The target is a DDE-type integrase/transposase/recombinase from Flavobacteriaceae, possibly a single domain of that protein.

Target sequence: MTRVKQPLETPKVLNECWSMDFMSDLLTDGRKVRVFNVLDDCNRKAIAIEAGLRYPTRAVMETLENLKQEIGTPKYIRSDNGSEFISKTFVNWCEKNFIEIKYT

Starting minibinder sequence: DKKKLKKLAKKFKDLMEKNGLSSPADKFFDSLMKASPKGDVKAIMRVGLKFIVTVYDNVFKNKKDKKEGEEAFEKITKLALRITKAILQ

Folding the sequences together gives this model.
Amino acid sequence: MTRVKQPLETPKVLNECWSMDFMSDLLTDGRKVRVFNVLDDCNRKAIAIEAGLRYPTRAVMETLENLKQEIGTPKYIRSDNGSEFISKTFVNWCEKNFIEIKYT
Amino acid sequence: DKKKLKKLAKKFKDLMEKNGLSSPADKFFDSLMKASPKGDVKAIMRVGLKFIVTVYDNVFKNKKDKKEGEEAFEKITKLALRITKAILQ
């Protein structure tokens, strides 16, 4: 039996688990630029990539709310244990939407 | 979809030319093509991030109109990240 390569026959469906992460770098004037990304673990596609000079919790929540309106919410969100992802605002939003957070 | 990526790339190149940044645009695409075969999400995202830094140096160093610089930076950054996202799909 050869391996199934079609997305619909993988162990996961779309919008089951999202992975979130930040990357950052320094601008020449010393300010930090941050890139926030959300990947769907099923197909490893980036469903959100956003940049900002600070990208606080409020910006993270706006990105997630936009995704909710466009494609819905996942069952699980995987993230690093960064301060943005342990905030009360993020945790409460996940509870309201029945999302389990998986810290890596 | 290659057709969507070509449309995004044309829109991006036109915007970069308008802002006098054609060489950085070409370098961005070269770096993306070099990183893309490896499939490493972090490597591809790093190319996008490094490009944003490059645009900032060129757009905000010219302080003739801070608001125009901010608008150009935001538009360029948005398109660059949409291209980066398309490469990751």
């Amino acid at each position: 039996m050869t391996r199934v390569k079609q997305p619909l026959e993988t162990p996961k469906v779309l919008n089951e688990c999202w992975s979130m992460d930040f990357m950052s770098d320094l601008l020449t004037d010393g300010r930090k630029v941050r890139v926030f990304n959300v990947l769907d673990d099923c197909n490893r596609k980036a469903i959100a990539i956003e940049a900002g000079l600070r990208y606080p919790t409020r910006a993270v929540m706006e990105t997630l709310e936009n995704l909710k309106q466009e494609i819905g919410t996942p069952k699980y969100i995987r993230s690093d244990n960064g301060s943005e992802f342990i905030s009360k605002t993020f945790v409460n939003w996940c509870e309201k939407n029945f999302i389990e957070i998986k810290y890596t | 979809d290659k057709k969507k990526l070509k449309k995004l790339a044309k829109k991006f190149k036109d915007l970069m030319e308008k802002n006098g940044l054609s060489s950085p645009a070409d370098k961005f695409f070269d770096s993306l093509m070099k990183a893309s075969p490896k499939g490493d999400v972090k490597a591809i995202m790093r190319v996008g991030l490094k490009f944003i830094v490059t645009v900032y140096d060129n757009v905000f160093k010219n302080k003739k109109d801070k608001k125009e610089g901010e608008e150009a930076f935001e538009k360029i950054t948005k398109l660059a990240l949409r291209i980066t996202k398309a490469i990751l799909q």

All structures and effects on binding described here are computed estimates, not experimental measurements.

If Q89->S is made, the variant is predicted to bind about as well as the starting design. At the binder's C-terminus, Q89 rests against target K45, whereas serine hydrogen-bonds to the backbone of target A46. The exchange appears even, and the starting sequence remains the working design.

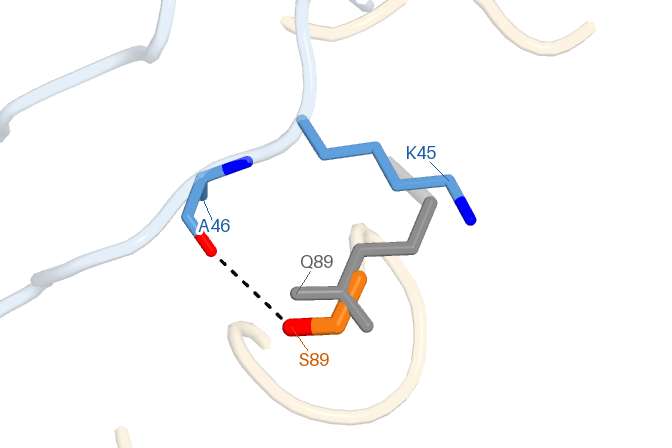
Q89->S beside target K45 and A46, with the old side chain in gray, the new one in orange and target residues in blue. Throughout, dashed lines are the polar contacts of just the one model drawn; the discussion ignores those that don't recur across predictions.

When L49->F is introduced, predicted binding declines sharply. Binder L49, in helix 3, lies against target M23, S24, D25, V33 and V35. With phenylalanine the binder cannot be placed reliably, perhaps because a rigid ring does not fit the space that leucine fills. The edit is dropped.

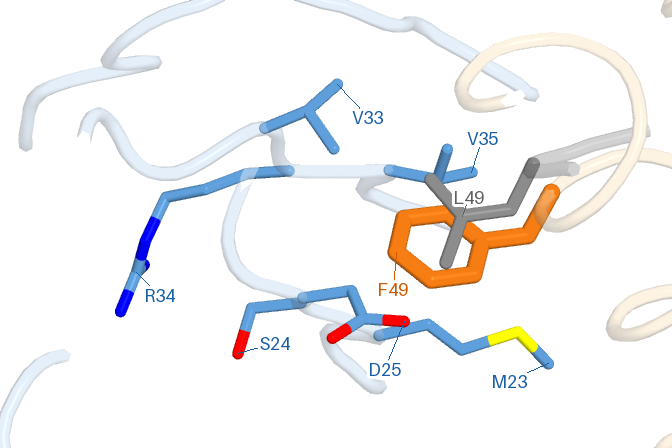
L49->F with target M23, S24, D25, V33 and V35.

Carrying M45->I, the binder is expected to interact more strongly than the working design. Isoleucine at this helix 3 position keeps methionine's contacts with target M23, N37 and I49 but no longer reaches V35. Binder K42 now meets target M23 and forms a salt bridge with D21, while binder R46 loses its packing against M23. The shorter, less flexible side chain may let the helix seat better. The edit is carried forward.

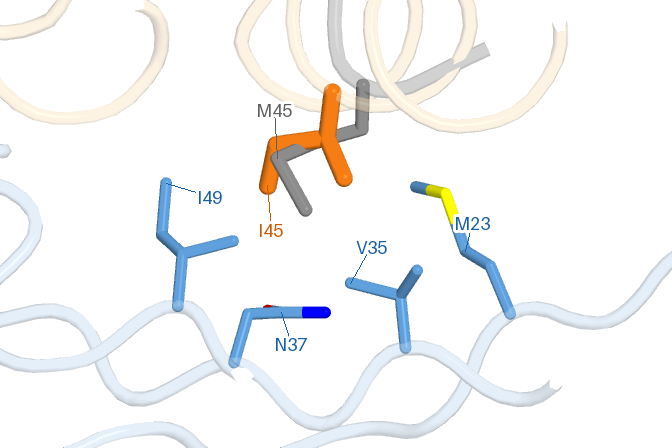
M45->I with target M23, V35, N37 and I49.

Consider L49->A/V53->R/L81->A. Predicted affinity falls far below that of the working design. Binder L49 covers the surface around target M23 and V35, binder V53 meets target D25, and binder L81, in helix 4, lies along target I49, E50 and A51. The variant has no dependable placement. The alanines remove much nonpolar surface and arginine adds bulk and charge, but their effects cannot be separated. None is kept.

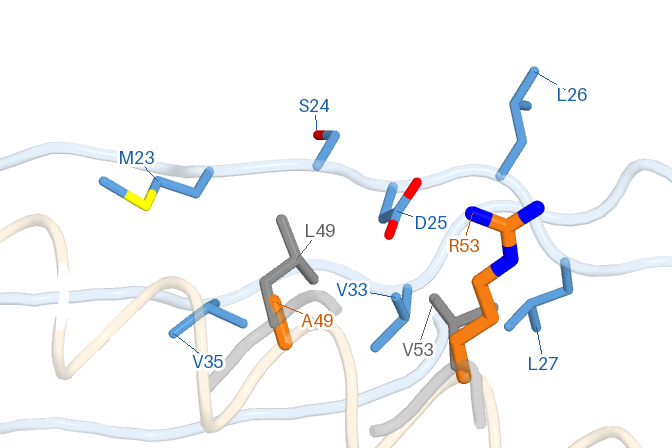
L49->A/V53->R near target M23, D25, L27 and V35.

For R46->H/D57->P, the computed result is a gain over the working design. Binder position 46 only grazes target M23 with either side chain. Late in helix 3, proline keeps the aspartate's contact with target T28 but gives up its hydrogen bond. In helix 4, binder F73 gains contact with target L27, and binder E70 forms a salt bridge with target R31, though close to the like-charged D29. Removing an acid near this acidic target loop may help, but neither edit is tested alone. Both are carried forward.

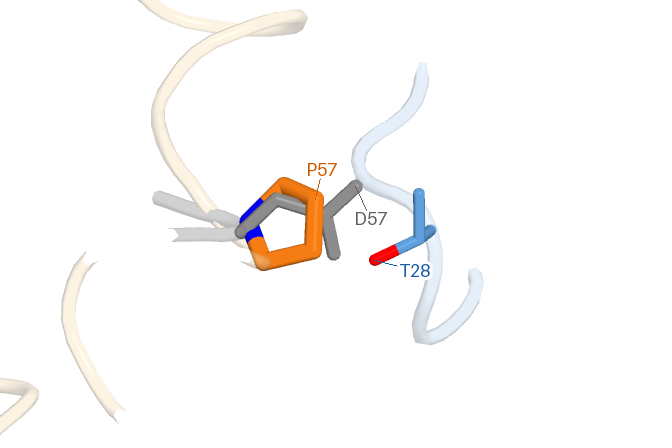
D57->P beside target T28.

If L49->M goes ahead, the working design is predicted to remain the better binder. Methionine touches the same target residues as leucine (M23, S24, D25 and V35), but binder L81 loses contact with target I49. Together with the phenylalanine result, this suggests that the site prefers leucine's branched shape, and that hydrophobicity alone is not enough. Leucine stays.

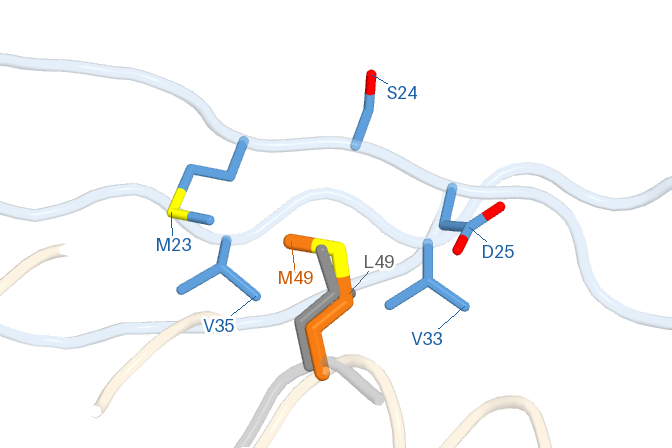
L49->M with target M23, S24, D25 and V35.

When K50->P is introduced, modelled binding drops steeply. Binder K50 has no persistent contact with the target, yet the variant yields no trustworthy complex. Proline lacks the amide hydrogen needed within a helix, so it probably distorts helix 3 right beside binder L49. The edit is not retained.

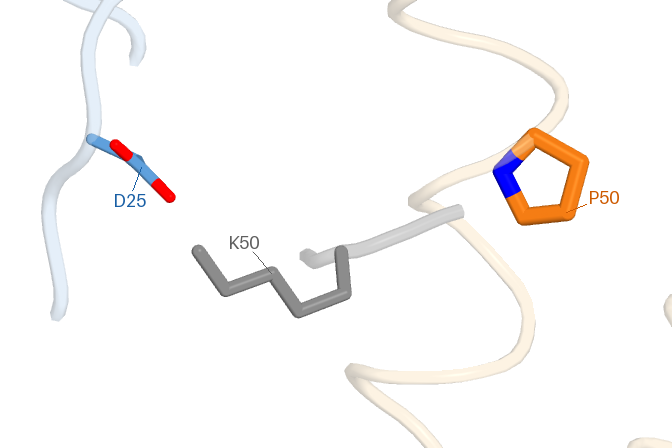
K50->P near target D25, with the variant laid onto the earlier design's pose.

Carrying V41->E/I52->Y, the binder is predicted to interact much more weakly than the working design. In helix 3, binder V41 rests on target L39 and binder I52 only brushes target V33. The variant's position on the target is uncertain. A charge against leucine or a large ring in place of isoleucine could each be responsible, and both edits are discarded.

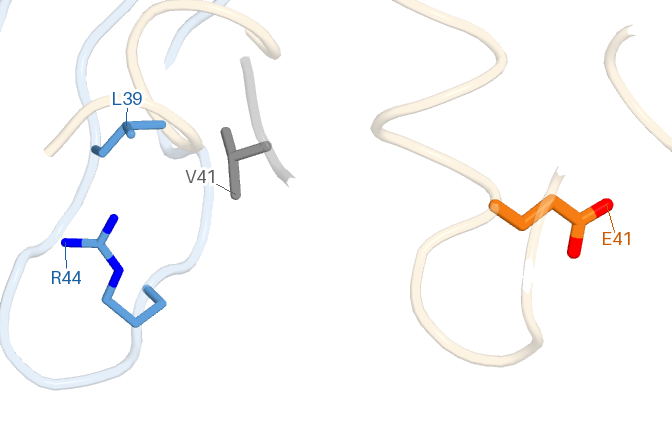
V41->E near target L39 and R44, with the variant laid onto the earlier design's pose.

Consider Q89->K. Expected affinity is greatly lowered. In the current working design, binder Q89 hydrogen-bonds to the backbone of target A46. Lysine instead lies against target K45, while binder L49 gains contact with target V33. Since neutral serine is tolerated here, repulsion between the lysines is a plausible cause, although the contacts hardly explain so large a loss. Glutamine stays.

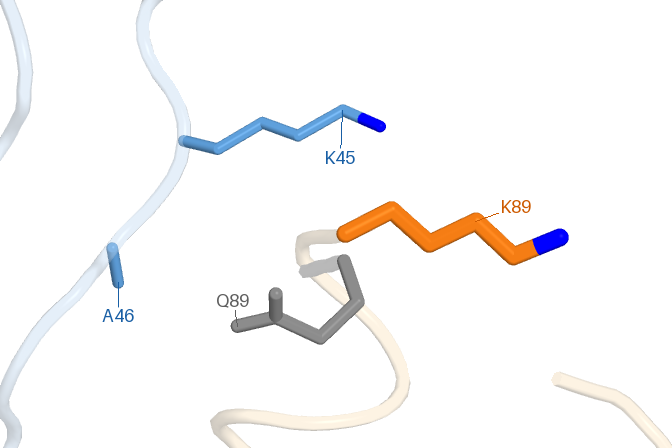
Q89->K beside target K45 and A46.

For K85->F, the prediction is a loss relative to the working design. Binder K85, in helix 4, lies against target I47 and I49 and hydrogen-bonds to the I47 backbone. Phenylalanine loses that bond but extends its contact to target A46 and A48. Binder L49 and I52 gain contact with target V33, and binder Q89 forms a backbone hydrogen bond to target K45, but binder L81 parts from target I49. The ring may shift the helix unfavorably despite the wider contact. The edit is dropped.

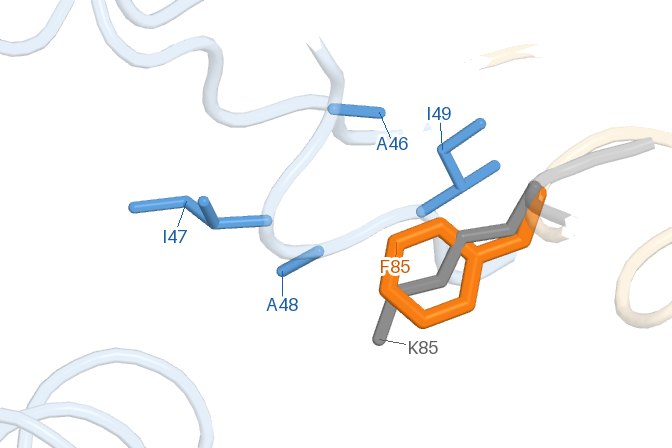
K85->F along target A46, I47, A48 and I49.

If E70->W/F73->W/E74->F goes ahead, the variant is predicted to outperform the working design. All three edits lie in helix 4. W70 trades the salt bridge with target R31 and the proximity to D29 for packing against R31 and L53. W73 meets target V33 and L53, where phenylalanine met L27, and F74 reaches target L53 from a position that had no lasting contact. Binder V53 picks up target L27, while binder Y56 loses its hydrogen bond to target R31. Burial of target L53 by the aromatic cluster is a likely source of the gain. All three edits are carried forward.

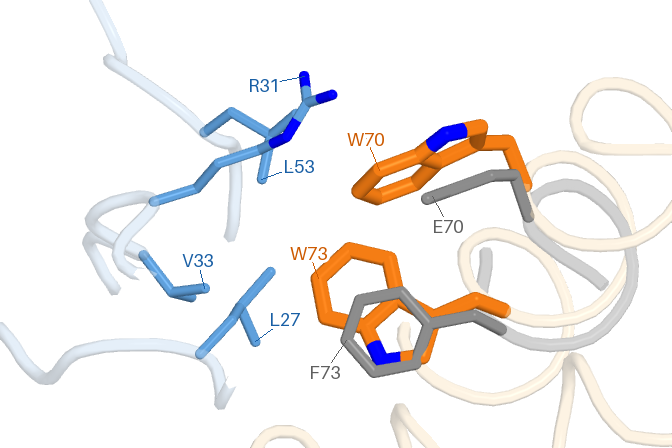
E70->W/F73->W with target L27, R31, V33 and L53.

When K50->L/P57->Y/L88->E is introduced, predicted binding declines severely. In the working design, binder K50 just reaches target D25, binder P57 rests on target T28, and binder L88 covers target A46. No reliable arrangement is found for the variant. Glutamate is a poor chemical match for alanine's methyl group, but the lost lysine or the bulky tyrosine could also matter. None is kept.

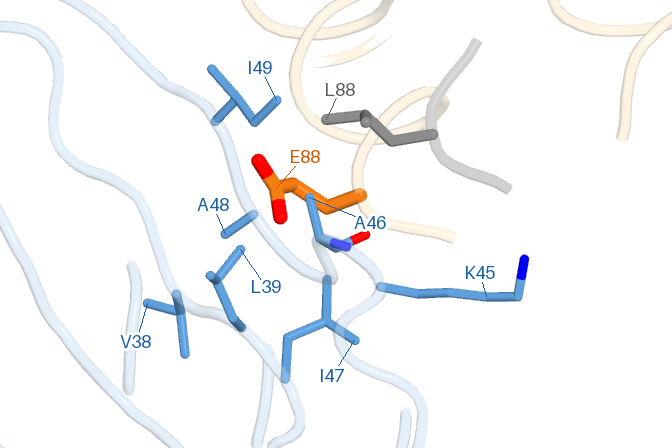
L88->E near target L39, K45 and A46, with the variant laid onto the earlier design's pose.

Carrying Y56->F/W70->E/K85->L, the binder is expected to roughly match the working design. Binder F56 stays against target L27 and D29 without the hydrogen bond to D29, and binder E70 recovers its salt bridge with target R31. Binder L85 lies along target A46 through I49 without bonding to the I47 backbone. Binder W73 replaces V53 against target L27, binder T84 reaches target I49, and binder Q89 loses its bond to target A46. These hydrogen bonds appear dispensable in this combination, and leucine may fit position 85 better than phenylalanine does. The working design is unchanged.

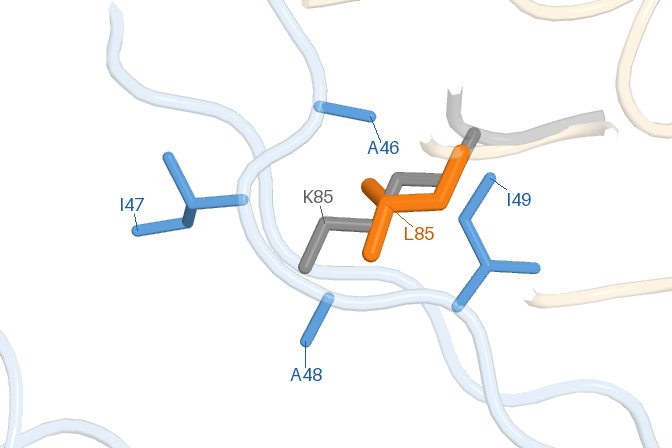
K85->L along target A46, I47, A48 and I49.

Consider H46->Q/L88->V. Predicted affinity is neither appreciably raised nor lowered. Binder Q46 meets target M23 more fully than histidine does, while binder K42 loses that contact. At binder position 88, valine still covers target A46, suggesting that a smaller aliphatic side chain can suffice. Neither edit is adopted.

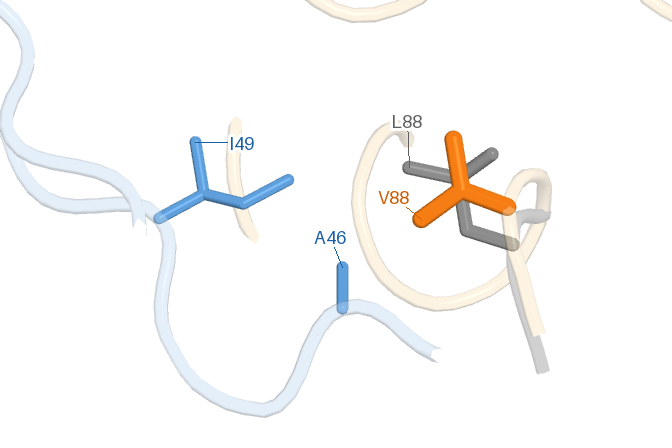
L88->V with target A46 and I49.

For W70->E alone, the computed result is parity with the working design. Glutamate gives up packing against target R31 and L53 and restores the salt bridge with R31, again near target D29. Binder Y56 regains its hydrogen bond to target R31, though binder K66 also comes near that like charge. Binder W73 takes over target L27 from V53, and binder K85 leaves target A46. The earlier aromatic gain therefore probably rests on binder W73, F74 or both. W70 is left in place.

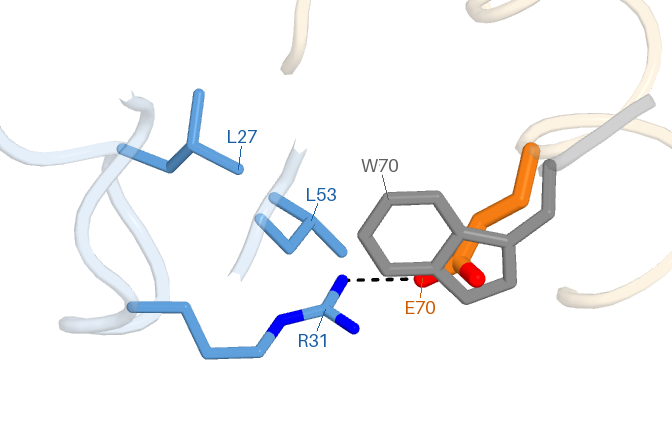
W70->E with target L27, R31 and L53.

If M16->T/K63->I goes ahead, the variant is predicted to bind about as well as the working design. Binder position 16, in helix 1, and position 63, in a loop, make no sustained target contact before or after. Binder L81 gains target V35 and binder V53 loses target L27, with no apparent net effect. The edits are not adopted.

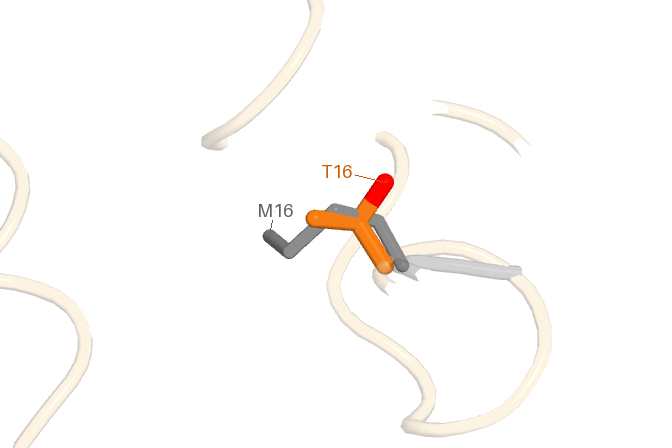
M16->T, with no target residue close enough to be drawn.

When Y56->F is introduced alone, modelled binding holds steady. The ring, in helix 3, remains against target L27 and D29, the hydrogen bond to D29 disappears, and binder W73 gains contact with target L27. The hydroxyl thus seems to add little overall. Tyrosine is retained.

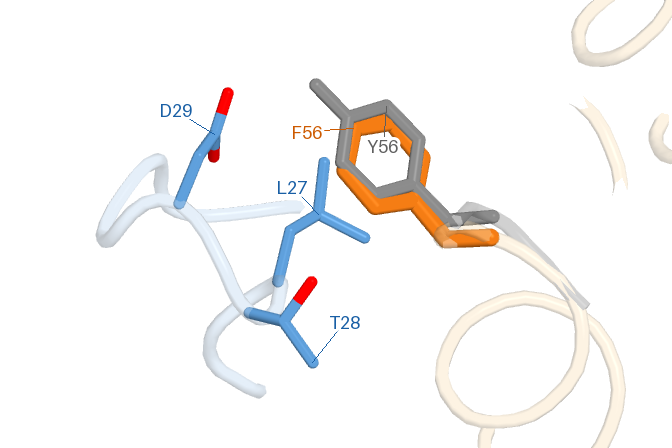
Y56->F beside target L27, T28 and D29.

The best design overall carries M45->I/R46->H/D57->P/E70->W/F73->W/E74->F. It is predicted to bind far better than the starting design, and its interface is modelled with confidence.

Final sequence: DKKKLKKLAKKFKDLMEKNGLSSPADKFFDSLMKASPKGDVKAIIHVGLKFIVTVYPNVFKNKKDKKEGWEAWFKITKLALRITKAILQ

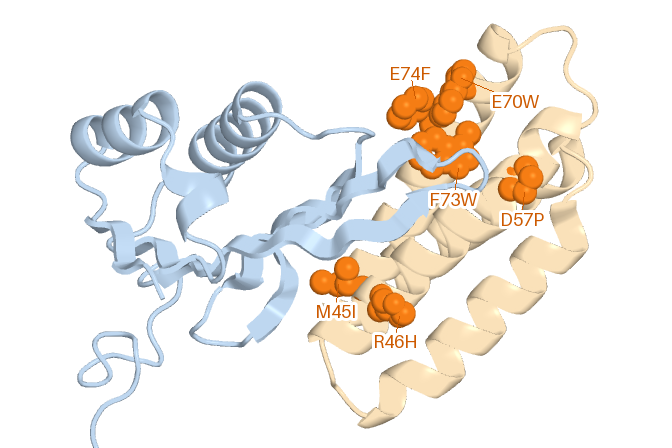
The final complex, with the target in pale blue, the binder in pale orange and side chains that differ from the start as orange spheres.

The predictions favor well-fitted nonpolar side chains from helices 3 and 4 laid across the target's strands. Binder position 45 prefers isoleucine to methionine against target M23, N37 and I49, and position 49 prefers leucine to methionine or phenylalanine against target M23 and V35. Binder V41, V53 and L81 extend this surface, although they are changed only in combinations. Binder K42 adds salt bridges to target D21 and D80 that are not tested directly.

Aromatic residues at binder positions 73 and 74 are favored, as a pair, around target V33 and L53, while position 70 accepts tryptophan or glutamate. Along target L27 through D29, either tyrosine or phenylalanine serves at binder position 56, and proline is favored at 57 when accompanied by H46. Near target A46 through I49, the modelled interface accommodates lysine or, in combination, leucine at binder position 85, leucine or valine at 88, and glutamine or serine at 89.

The predictions disfavor phenylalanine at binder position 85, proline within helix 3 at position 50, and lysine at position 89 beside target K45. Less certainly, since the evidence comes from combined edits, they also argue against trimming binder L49 and L81 to alanine or placing charges at binder positions 41, 53 and 88.